Nanobody substitutions against a YbaB/EbfC family protein

The binder covers a surface where a glycine-rich loop, set between two strands, lies beside helices bearing both hydrophobic and charged side chains. The target is a YbaB/EbfC family nucleoid-associated protein from Planctomycetota, possibly a single domain of it, and the binder is a 123-residue nanobody (VHH). All structures and effects on binding described here come from computational prediction, and none has been measured.

Target sequence: MFDKLKAATQMAGMLKDLPKLQAKVEEVRARLAHTKVEGSSGGGAVKAVAFCDMRIDSVMLDPSVFRGLSSGSDADRAYANRLVADAVNDALTRARALMADEVGRAASDSGINLPAGLIDKFT

Starting nanobody: QVQLQESGGGLVQAGGSLRLSCTASGRTSSIKAMGWFRQAPGKEREFVATVSRRFDFTDYADSVKGRFTISRDNAKNTVYLQMNSLKPEDTAVYYCAATDSYGPFREGEIDYWGQGTQVTVSS

Predicted structure:
């Protein structure tokens, strides 16, 4: 099998389908425009809600976090800050995964063949 | 290494109570949260309850909220699950779980599992 010829043929196919893919991405973005995804940390002590366009809607701290912070210690502050960051990152990771899954499904349903790993570049 | 040992399972009539215990041994200082999962025959293992080491955050599955209470004894590295108002649907193998991370308390995030203890609730 000639790897260079196979790669060139796939590249030509991808370039021909690129306008269709861009349209599908916009359809998915529009469909998911108000979709929220939740992430968490500390077993649920902190939760974050992200939109599928990677904006953060909200962060919610359980009352136990506020009680823990009343000690005034640097260690408790650092722990709470870590939980916030981890919850936000969990939410963003889940939102990206949802968008990638929906774009991949829409492309597959429309017969567009995407190499593994390229979906992330369009989402 | 962390080892988890459950005890307290058994047979009980509907409406009754049981108390499960789980003791951690080994490098227990790394543990950030402990809790319980259960697996009924023919079903996937599901979350039951968790308690964090810091701030004492607790959370419960909706199906057990108000009936089950998780607590811990830091000096003994032990967590307890008090199960009241038991139903036949609570019949399952109950697994102690622990994690070294500050992430969510989900099955894929669990670092250490116990061997499980059978709880059978007869009608």
């Amino acid at each position: 099998m000639f790897d260079k010829l196979k790669a060139a043929t796939q590249m030509a196919g991808m370039l021909k389908d690129l306008p269709k893919l861009q349209a599908k991405v916009e359809e998915v973005r529009a469909r998911l425009a108000h979709t929220k995804v939740e992430g968490s940390s500390g077993g649920g002590a902190v939760k974050a809600v992200a939109f599928c366009d990677m904006r953060i809607d909200s962060v919610m701290l359980d009352p136990s976090v506020f009680r823990g912070l009343s000690s005034g210690s640097d260690a408790d502050r650092a722990y709470a800050n870590r939980l916030v960051a981890d919850a936000v990152n969990d939410a963003l990771t889940r939102a990206r995964a949802l968008m990638a899954d929906e774009v991949g499904r829409a492309a597959s349903d429309s017969g567009i063949n995407l190499p593994a790993g390229l979906i992330d570049k369009f989402t | 290494q962390v080892q988890l040992q459950e005890s307290g399972g058994g047979l009980v009539q509907a409406g009754g109570s049981l108390r499960l215990s789980c003791t951690a041994s080994g490098r227990t200082s790394s543990i950030k949260a402990m809790g319980w999962f259960r697996q009924a025959p023919g079903k996937e293992r599901e979350f039951v309850a968790t308690v964090s080491r810091r701030f004492d955050f607790t959370d419960y599955a909706d199906s057990v909220k108000g009936r089950f209470t998780i607590s811990r004894d830091n000096a003994k590295n032990t967590v307890y699950l008090q199960m009241n108002s038991l139903k036949p649907e609570d019949t399952a193998v109950y697994y102690c779980a622990a994690t070294d991370s500050y992430g969510p308390f989900r099955e894929g995030e669990i670092d250490y599992w116990g061997q499980g203890t059978q709880v059978t609730v007869s009608s």

Residues are numbered sequentially along each chain, not by an antibody scheme. In the starting model, the binder's CDR2 places R54 and F55 against the target's helices and F57 against the glycine loop. In CDR3, the backbones of Y102 and G103 hydrogen-bond to that loop, and R106 forms a salt bridge with target D90. Each mutant is made from the working design, meaning the best so far, and is compared with it.

Mutant 1. With R54→L/F57→W in CDR2, predicted binding is greatly reduced. In the working design, R54 lies against target A75 and Y79 and forms a salt bridge with D76, while F57 rests on G43, G44, A45 and D62. The model cannot place the mutant reliably, so its contacts are unknown. Leucine has no charge to offer D76, and tryptophan may be too large for the site by the loop. Either could be responsible, and neither is kept.

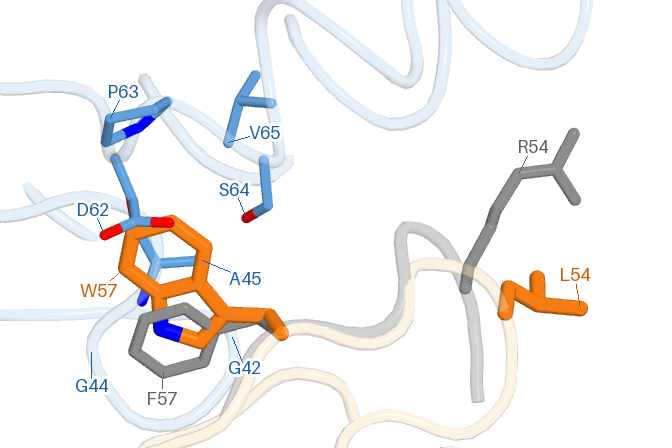
R54→L/F57→W laid onto the earlier design's pose near target G44, A45, D62 and V65, with old side chains gray, new ones orange and target residues blue. Here and below, any dashes link polar atoms that lie close in one sampled model; the discussion ignores those that don't recur across predictions.

Mutant 2. F57→W/P104→L, in CDR2 and CDR3 respectively, comes out far behind in the prediction. P104 only grazes target S40, S41, G43 and D90, but its ring restricts the backbone right after the hydrogen-bonding G103. Leucine lifts that restraint, and tryptophan again adds bulk where F57 meets the glycine loop. No dependable binding mode emerges, and the two effects cannot be separated. The pair is dropped.

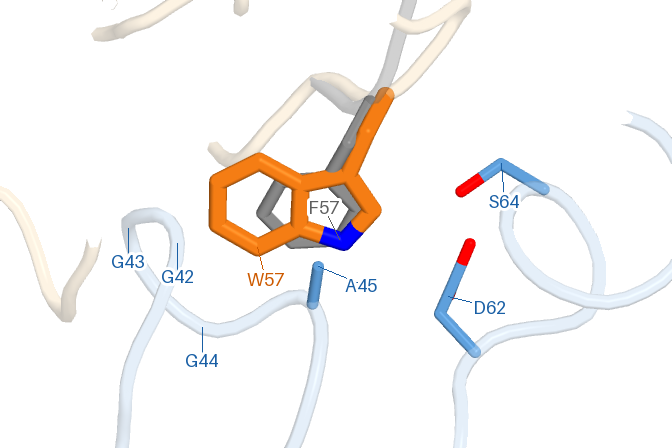
F57→W laid onto the earlier design's pose, with target G42, G43, G44, A45, D62 and S64.

Mutant 3. R53→F in CDR2 makes the nanobody more likely to bind, by the model. Neither arginine nor phenylalanine touches the target consistently, and the gains appear elsewhere. Binder S52 now hydrogen-bonds to the backbone of target G42, R54 does the same with A75, and P104 settles against S40. The effect is presumably indirect, perhaps through a better seating of CDR2. This mutant becomes the working design.

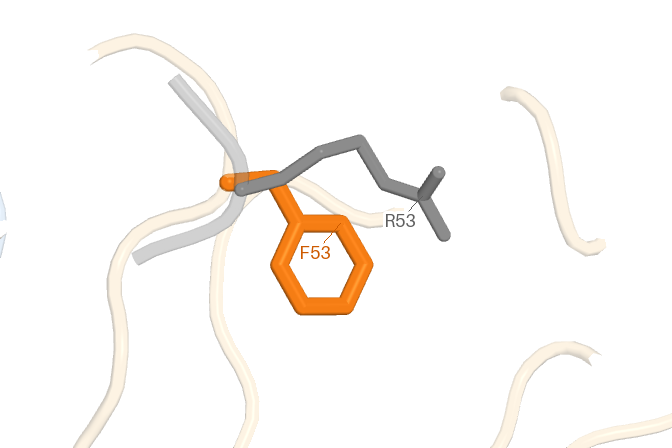
R53→F, with no target residue close enough to be drawn.

Mutant 4. Predicted binding is improved by K32→Q/Y102→V, in CDR1 and CDR3. K32 has no lasting contact with the target, whereas glutamine brushes Y79. Valine at 102 keeps what tyrosine has: a backbone hydrogen bond to target G42 and contact with Y79, R82 and L83. The aromatic ring therefore seems dispensable. Such similar contacts do little to explain the gain, and neither substitution can be credited alone. Both enter the working design.

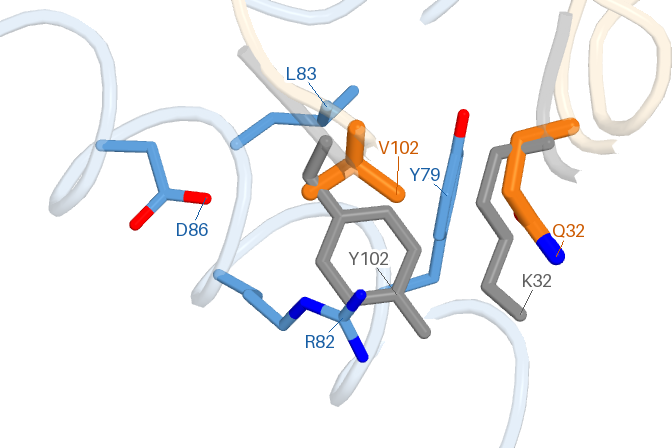
K32→Q/Y102→V with target Y79, R82, L83 and D86.

Mutant 5. F105→R in CDR3 leaves the nanobody much less likely to bind, by the model. F105 has only a glancing contact with target G43, yet with arginine the model finds no convincing placement. That small contact does not account for so large a loss. The ring may support the shape of CDR3, and a second positive charge beside binder R106 may be unwelcome. F105 stays.

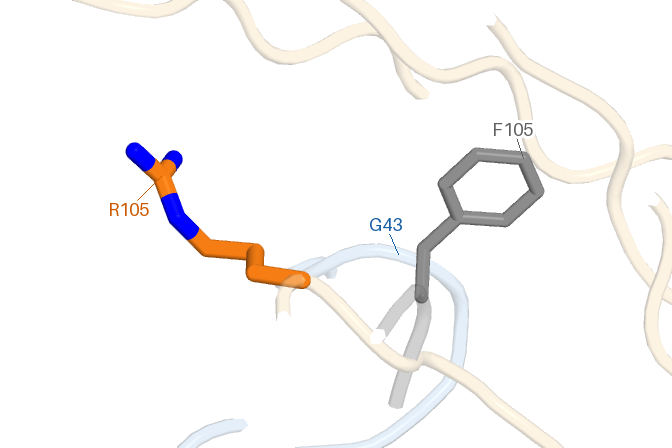
F105→R beside target G43.

Mutant 6. For S52→I/V102→G, in CDR2 and CDR3, predicted binding is sharply reduced. S52 hydrogen-bonds to the backbone of target G42, and V102 lies against Y79, R82 and L83. Isoleucine replaces the small hydroxyl-bearing side chain with a branched hydrophobic one, while glycine removes the side chain at 102 and loosens the backbone. The mutant's position on the target is too uncertain to show which change matters. The working design remains mutant 4.

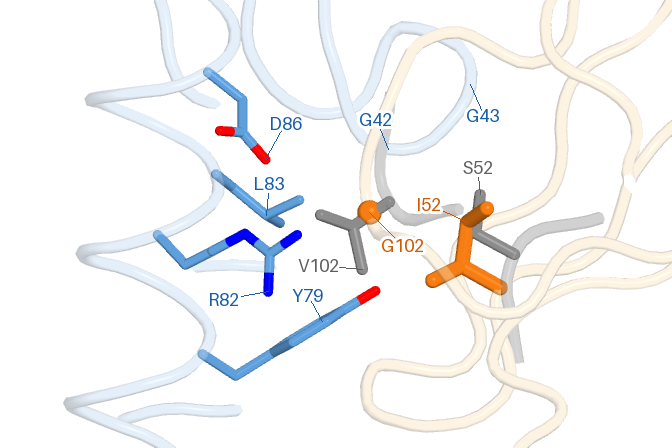
S52→I/V102→G with target G42, G43, Y79, R82 and L83.

Mutant 7. F57→I in CDR2 falls far behind in the prediction. The phenylalanine covers target G43, G44, A45 and D62, and with isoleucine no reliable complex is modelled. Because this is a single substitution, it shows that hydrophobicity alone is not enough here. Glycines leave their backbone exposed, and a flat ring can probably lie across it in a way that a branched aliphatic chain cannot. F57 is retained.

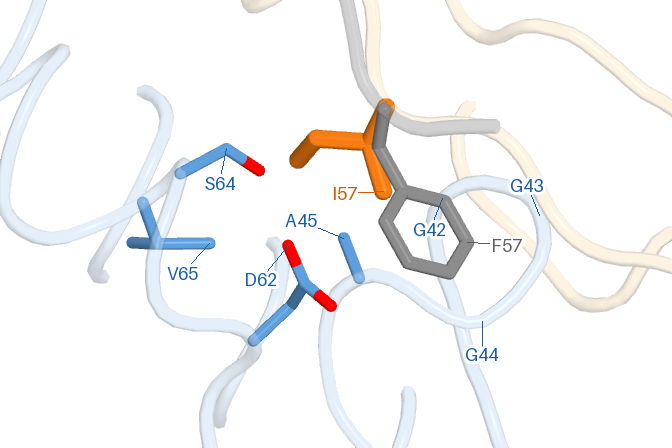
F57→I with target G42, G43, G44, A45 and D62.

Mutant 8. E109→D in CDR3 leaves predicted binding essentially unchanged. The substitution keeps the negative charge and shortens the side chain by one carbon. Neither residue engages the target consistently, which fits the lack of effect. The working design keeps E109.

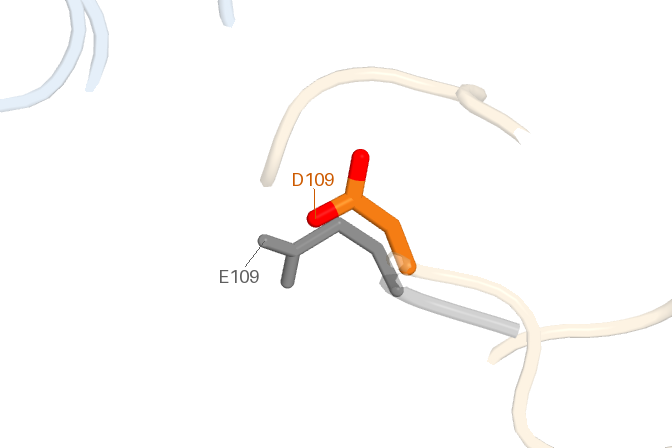
E109→D, with no target residue near enough to be shown.

Mutant 9. With R54→L/F55→I in CDR2, the nanobody is far less likely to bind, by the model. R54 pairs with target D76, hydrogen-bonds to the A75 backbone and leans on A75 and Y79. F55 sits among S64, V65, G68, D76, Y79 and L83. The mutant has no trustworthy placement, plausibly because it gives up both a charge pair and a broad ring on the helical part of the site. The share due to each is unknown, and both are discarded.

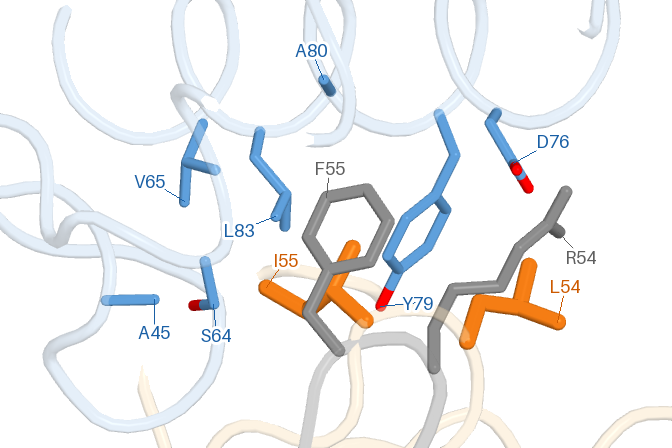
R54→L/F55→I with target S64, V65, D76, Y79, A80 and L83.

Mutant 10. V102→Y/F105→L, both in CDR3, greatly reduces predicted binding. The restored tyrosine keeps the backbone hydrogen bond to target G42 and touches Y79 and R82, but lacks valine's contact with L83. Leucine grazes G43 just as F105 does, and binder R54 loses its hydrogen bond to A75. These changes look modest for such a drop. Earlier working designs tolerate Y102, which casts suspicion on the loss of the F105 ring, though this pair does not isolate it. Neither substitution is carried forward.

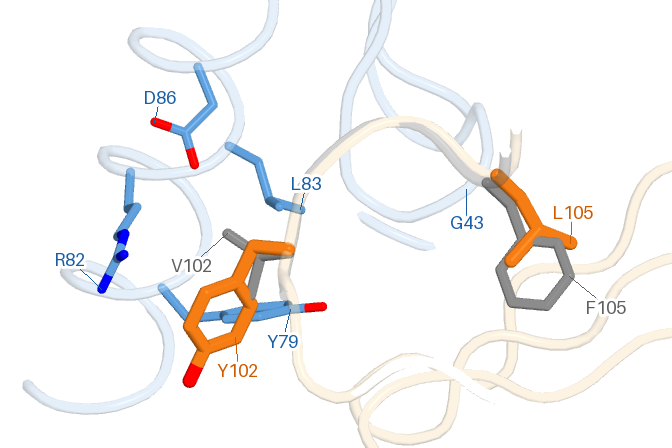
V102→Y/F105→L with target G43, Y79, R82, L83 and D86.

Mutant 11. F55→H/F57→V in CDR2 comes out a long way behind in the prediction. Histidine puts a smaller, more polar ring where F55 meets target V65, Y79 and L83, and valine takes the ring away from the glycine loop. The model cannot settle on a complex. Mutant 7 suggests that a branched aliphatic residue at 57 could be enough to cause this, so little can be concluded about histidine. Both phenylalanines stay.

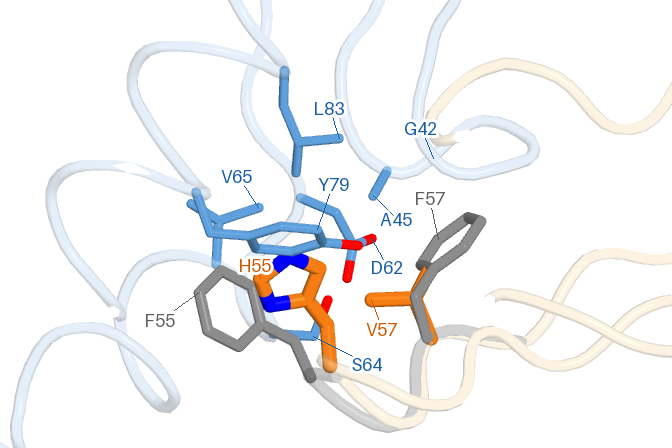
F55→H/F57→V laid onto the earlier design's pose, with target A45, D62, V65, Y79 and L83.

Mutant 12. Predicted binding is strongly reduced by P104→V in CDR3. Proline rests against target S40 and D90 in the working design, while the valine mutant cannot be positioned with confidence. The two side chains are similar in size, so the likelier loss is proline's hold on the backbone, which may set up residues 102 and 103 for their hydrogen bonds to the glycine loop. P104 is kept.

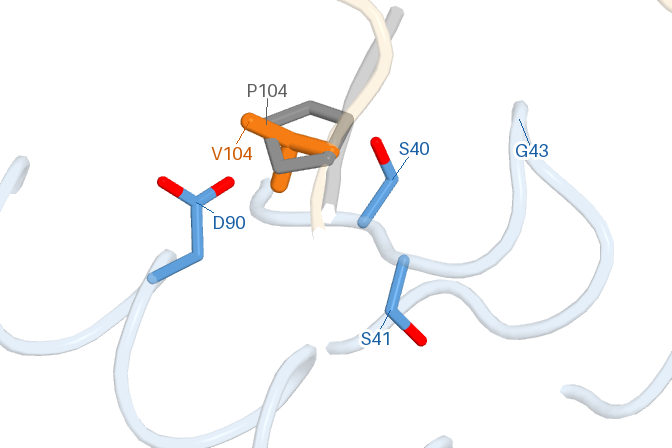
P104→V with target S40, S41, G43 and D90.

Mutant 13. F55→Y in CDR2 makes binding less likely, by the model. Tyrosine still touches target S64, V65, Y79 and L83, but loses phenylalanine's contacts with G68 and D76. Next door, binder R54 loses both its hydrogen bond and its packing with A75. The added hydroxyl probably fits poorly in this largely nonpolar site and shifts the ring along with its neighbour. The working design is still mutant 4.

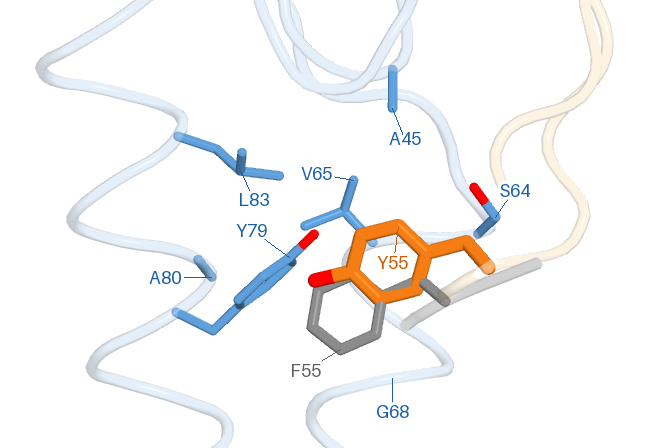
F55→Y with target S64, V65, G68, Y79, A80 and L83.

Mutant 14. S52→L/V102→G, in CDR2 and CDR3, comes out ahead in the prediction. Leucine trades serine's hydrogen bond for packing against target G42 and Y79. Glycine keeps the backbone hydrogen bond to G42 but gives up valine's contacts with Y79, R82 and L83. Binder Q32 now lies against Y79 and hydrogen-bonds to it, while the contacts of R54 with A75, F57 with G43 and P104 with D90 are lost. This mutant differs from mutant 6 only in having leucine instead of isoleucine at 52, so side-chain shape there separates the two outcomes. Isoleucine branches next to the backbone and may crowd a space that leucine can reach through. Whether G102 helps by itself is untested, and both substitutions enter the working design.

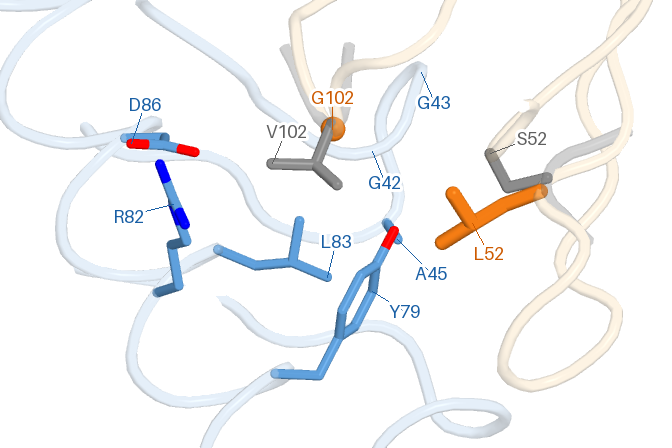
S52→L/V102→G with target G42, G43, Y79, R82 and L83.

Mutant 15. E109→D in CDR3, this time made from mutant 14, is about level in the prediction. E109 now sits near target D90, a like charge, and the shorter aspartate has no persistent contact. Removing that approach brings no clear benefit, so any repulsion is probably weak. E109 stays.

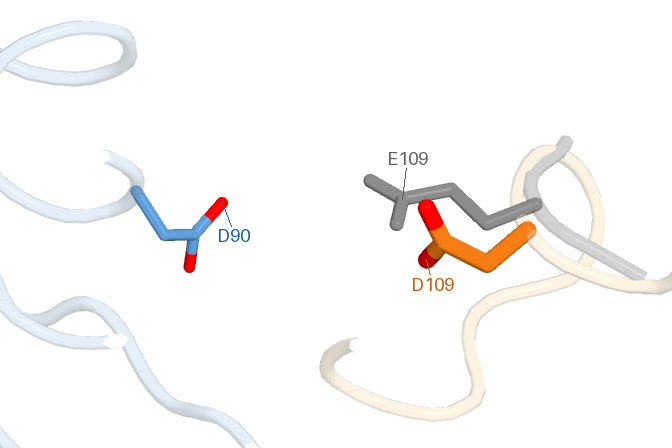
E109→D with target D90.

Mutant 16. With G103→R/P104→R in CDR3, predicted binding is heavily reduced. R103 reaches target D86 and keeps glycine's backbone hydrogen bond to G42, but loses the one to G43. R104 touches D90 in place of proline's contact with S40. Elsewhere, binder F57 regains G43, R106 stops packing against target R94, and E109 no longer sits near D90. Although both arginines reach acidic residues, neither forms a salt bridge. Replacing the glycine-proline pair probably distorts the turn that meets the target loop, and the pair of substitutions is rejected.

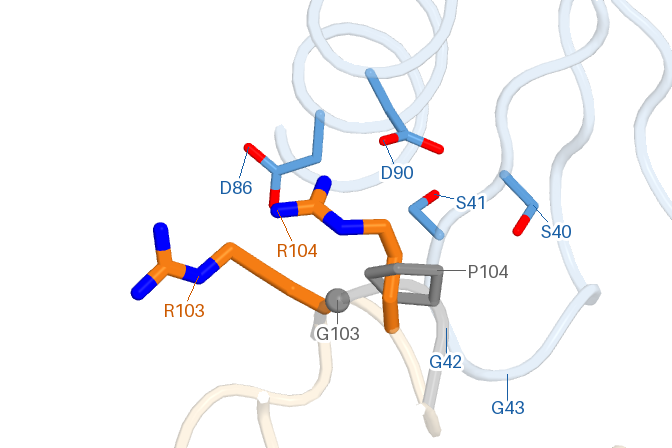
G103→R/P104→R with target S40, G42, G43, D86 and D90.

The best design overall is mutant 14, which carries K32→Q/S52→L/R53→F/Y102→G relative to the start. Its predicted binding is greatly improved over the starting nanobody, although the modelled interface is only moderately confident.

Final nanobody: QVQLQESGGGLVQAGGSLRLSCTASGRTSSIQAMGWFRQAPGKEREFVATVLFRFDFTDYADSVKGRFTISRDNAKNTVYLQMNSLKPEDTAVYYCAATDSGGPFREGEIDYWGQGTQVTVSS

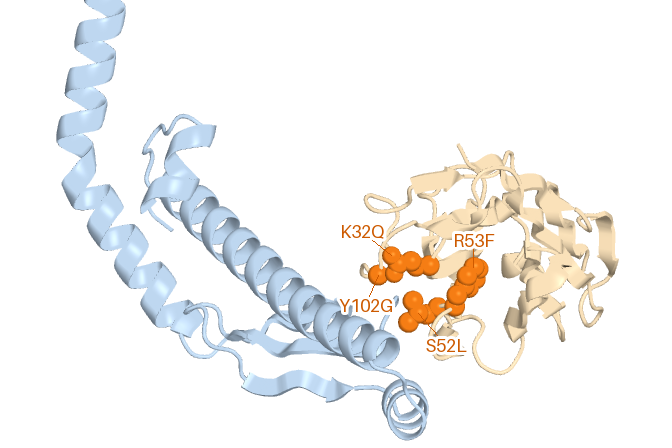
The whole final complex, with the target pale blue, the binder pale orange and the side chains that differ from the start as orange spheres.

On the target's glycine loop, the predictions favor backbone hydrogen bonds from binder residues 102 and 103 to G42 and G43, with a flat phenylalanine at 57 over G44, A45 and D62. Position 102 can do without a side chain, at least alongside L52. G103, P104 and F105 are best left in place, probably because they shape CDR3.

On the helices, the predictions favor phenylalanine at binder position 55, against target V65, G68, D76, Y79 and A80, with L52 and Q32 also gathered around Y79. Binder R54 and R106 supply salt bridges to target D76 and D90, though R54 is never changed alone and R106 is never changed. Outside the direct contacts, phenylalanine is preferred to arginine at 53, and either acidic residue serves at 109. The choices to avoid are isoleucine at 52, a hydroxyl on the ring at 55, branched aliphatic residues at 57, replacement of the proline at 104, and extra arginines across 103 to 105.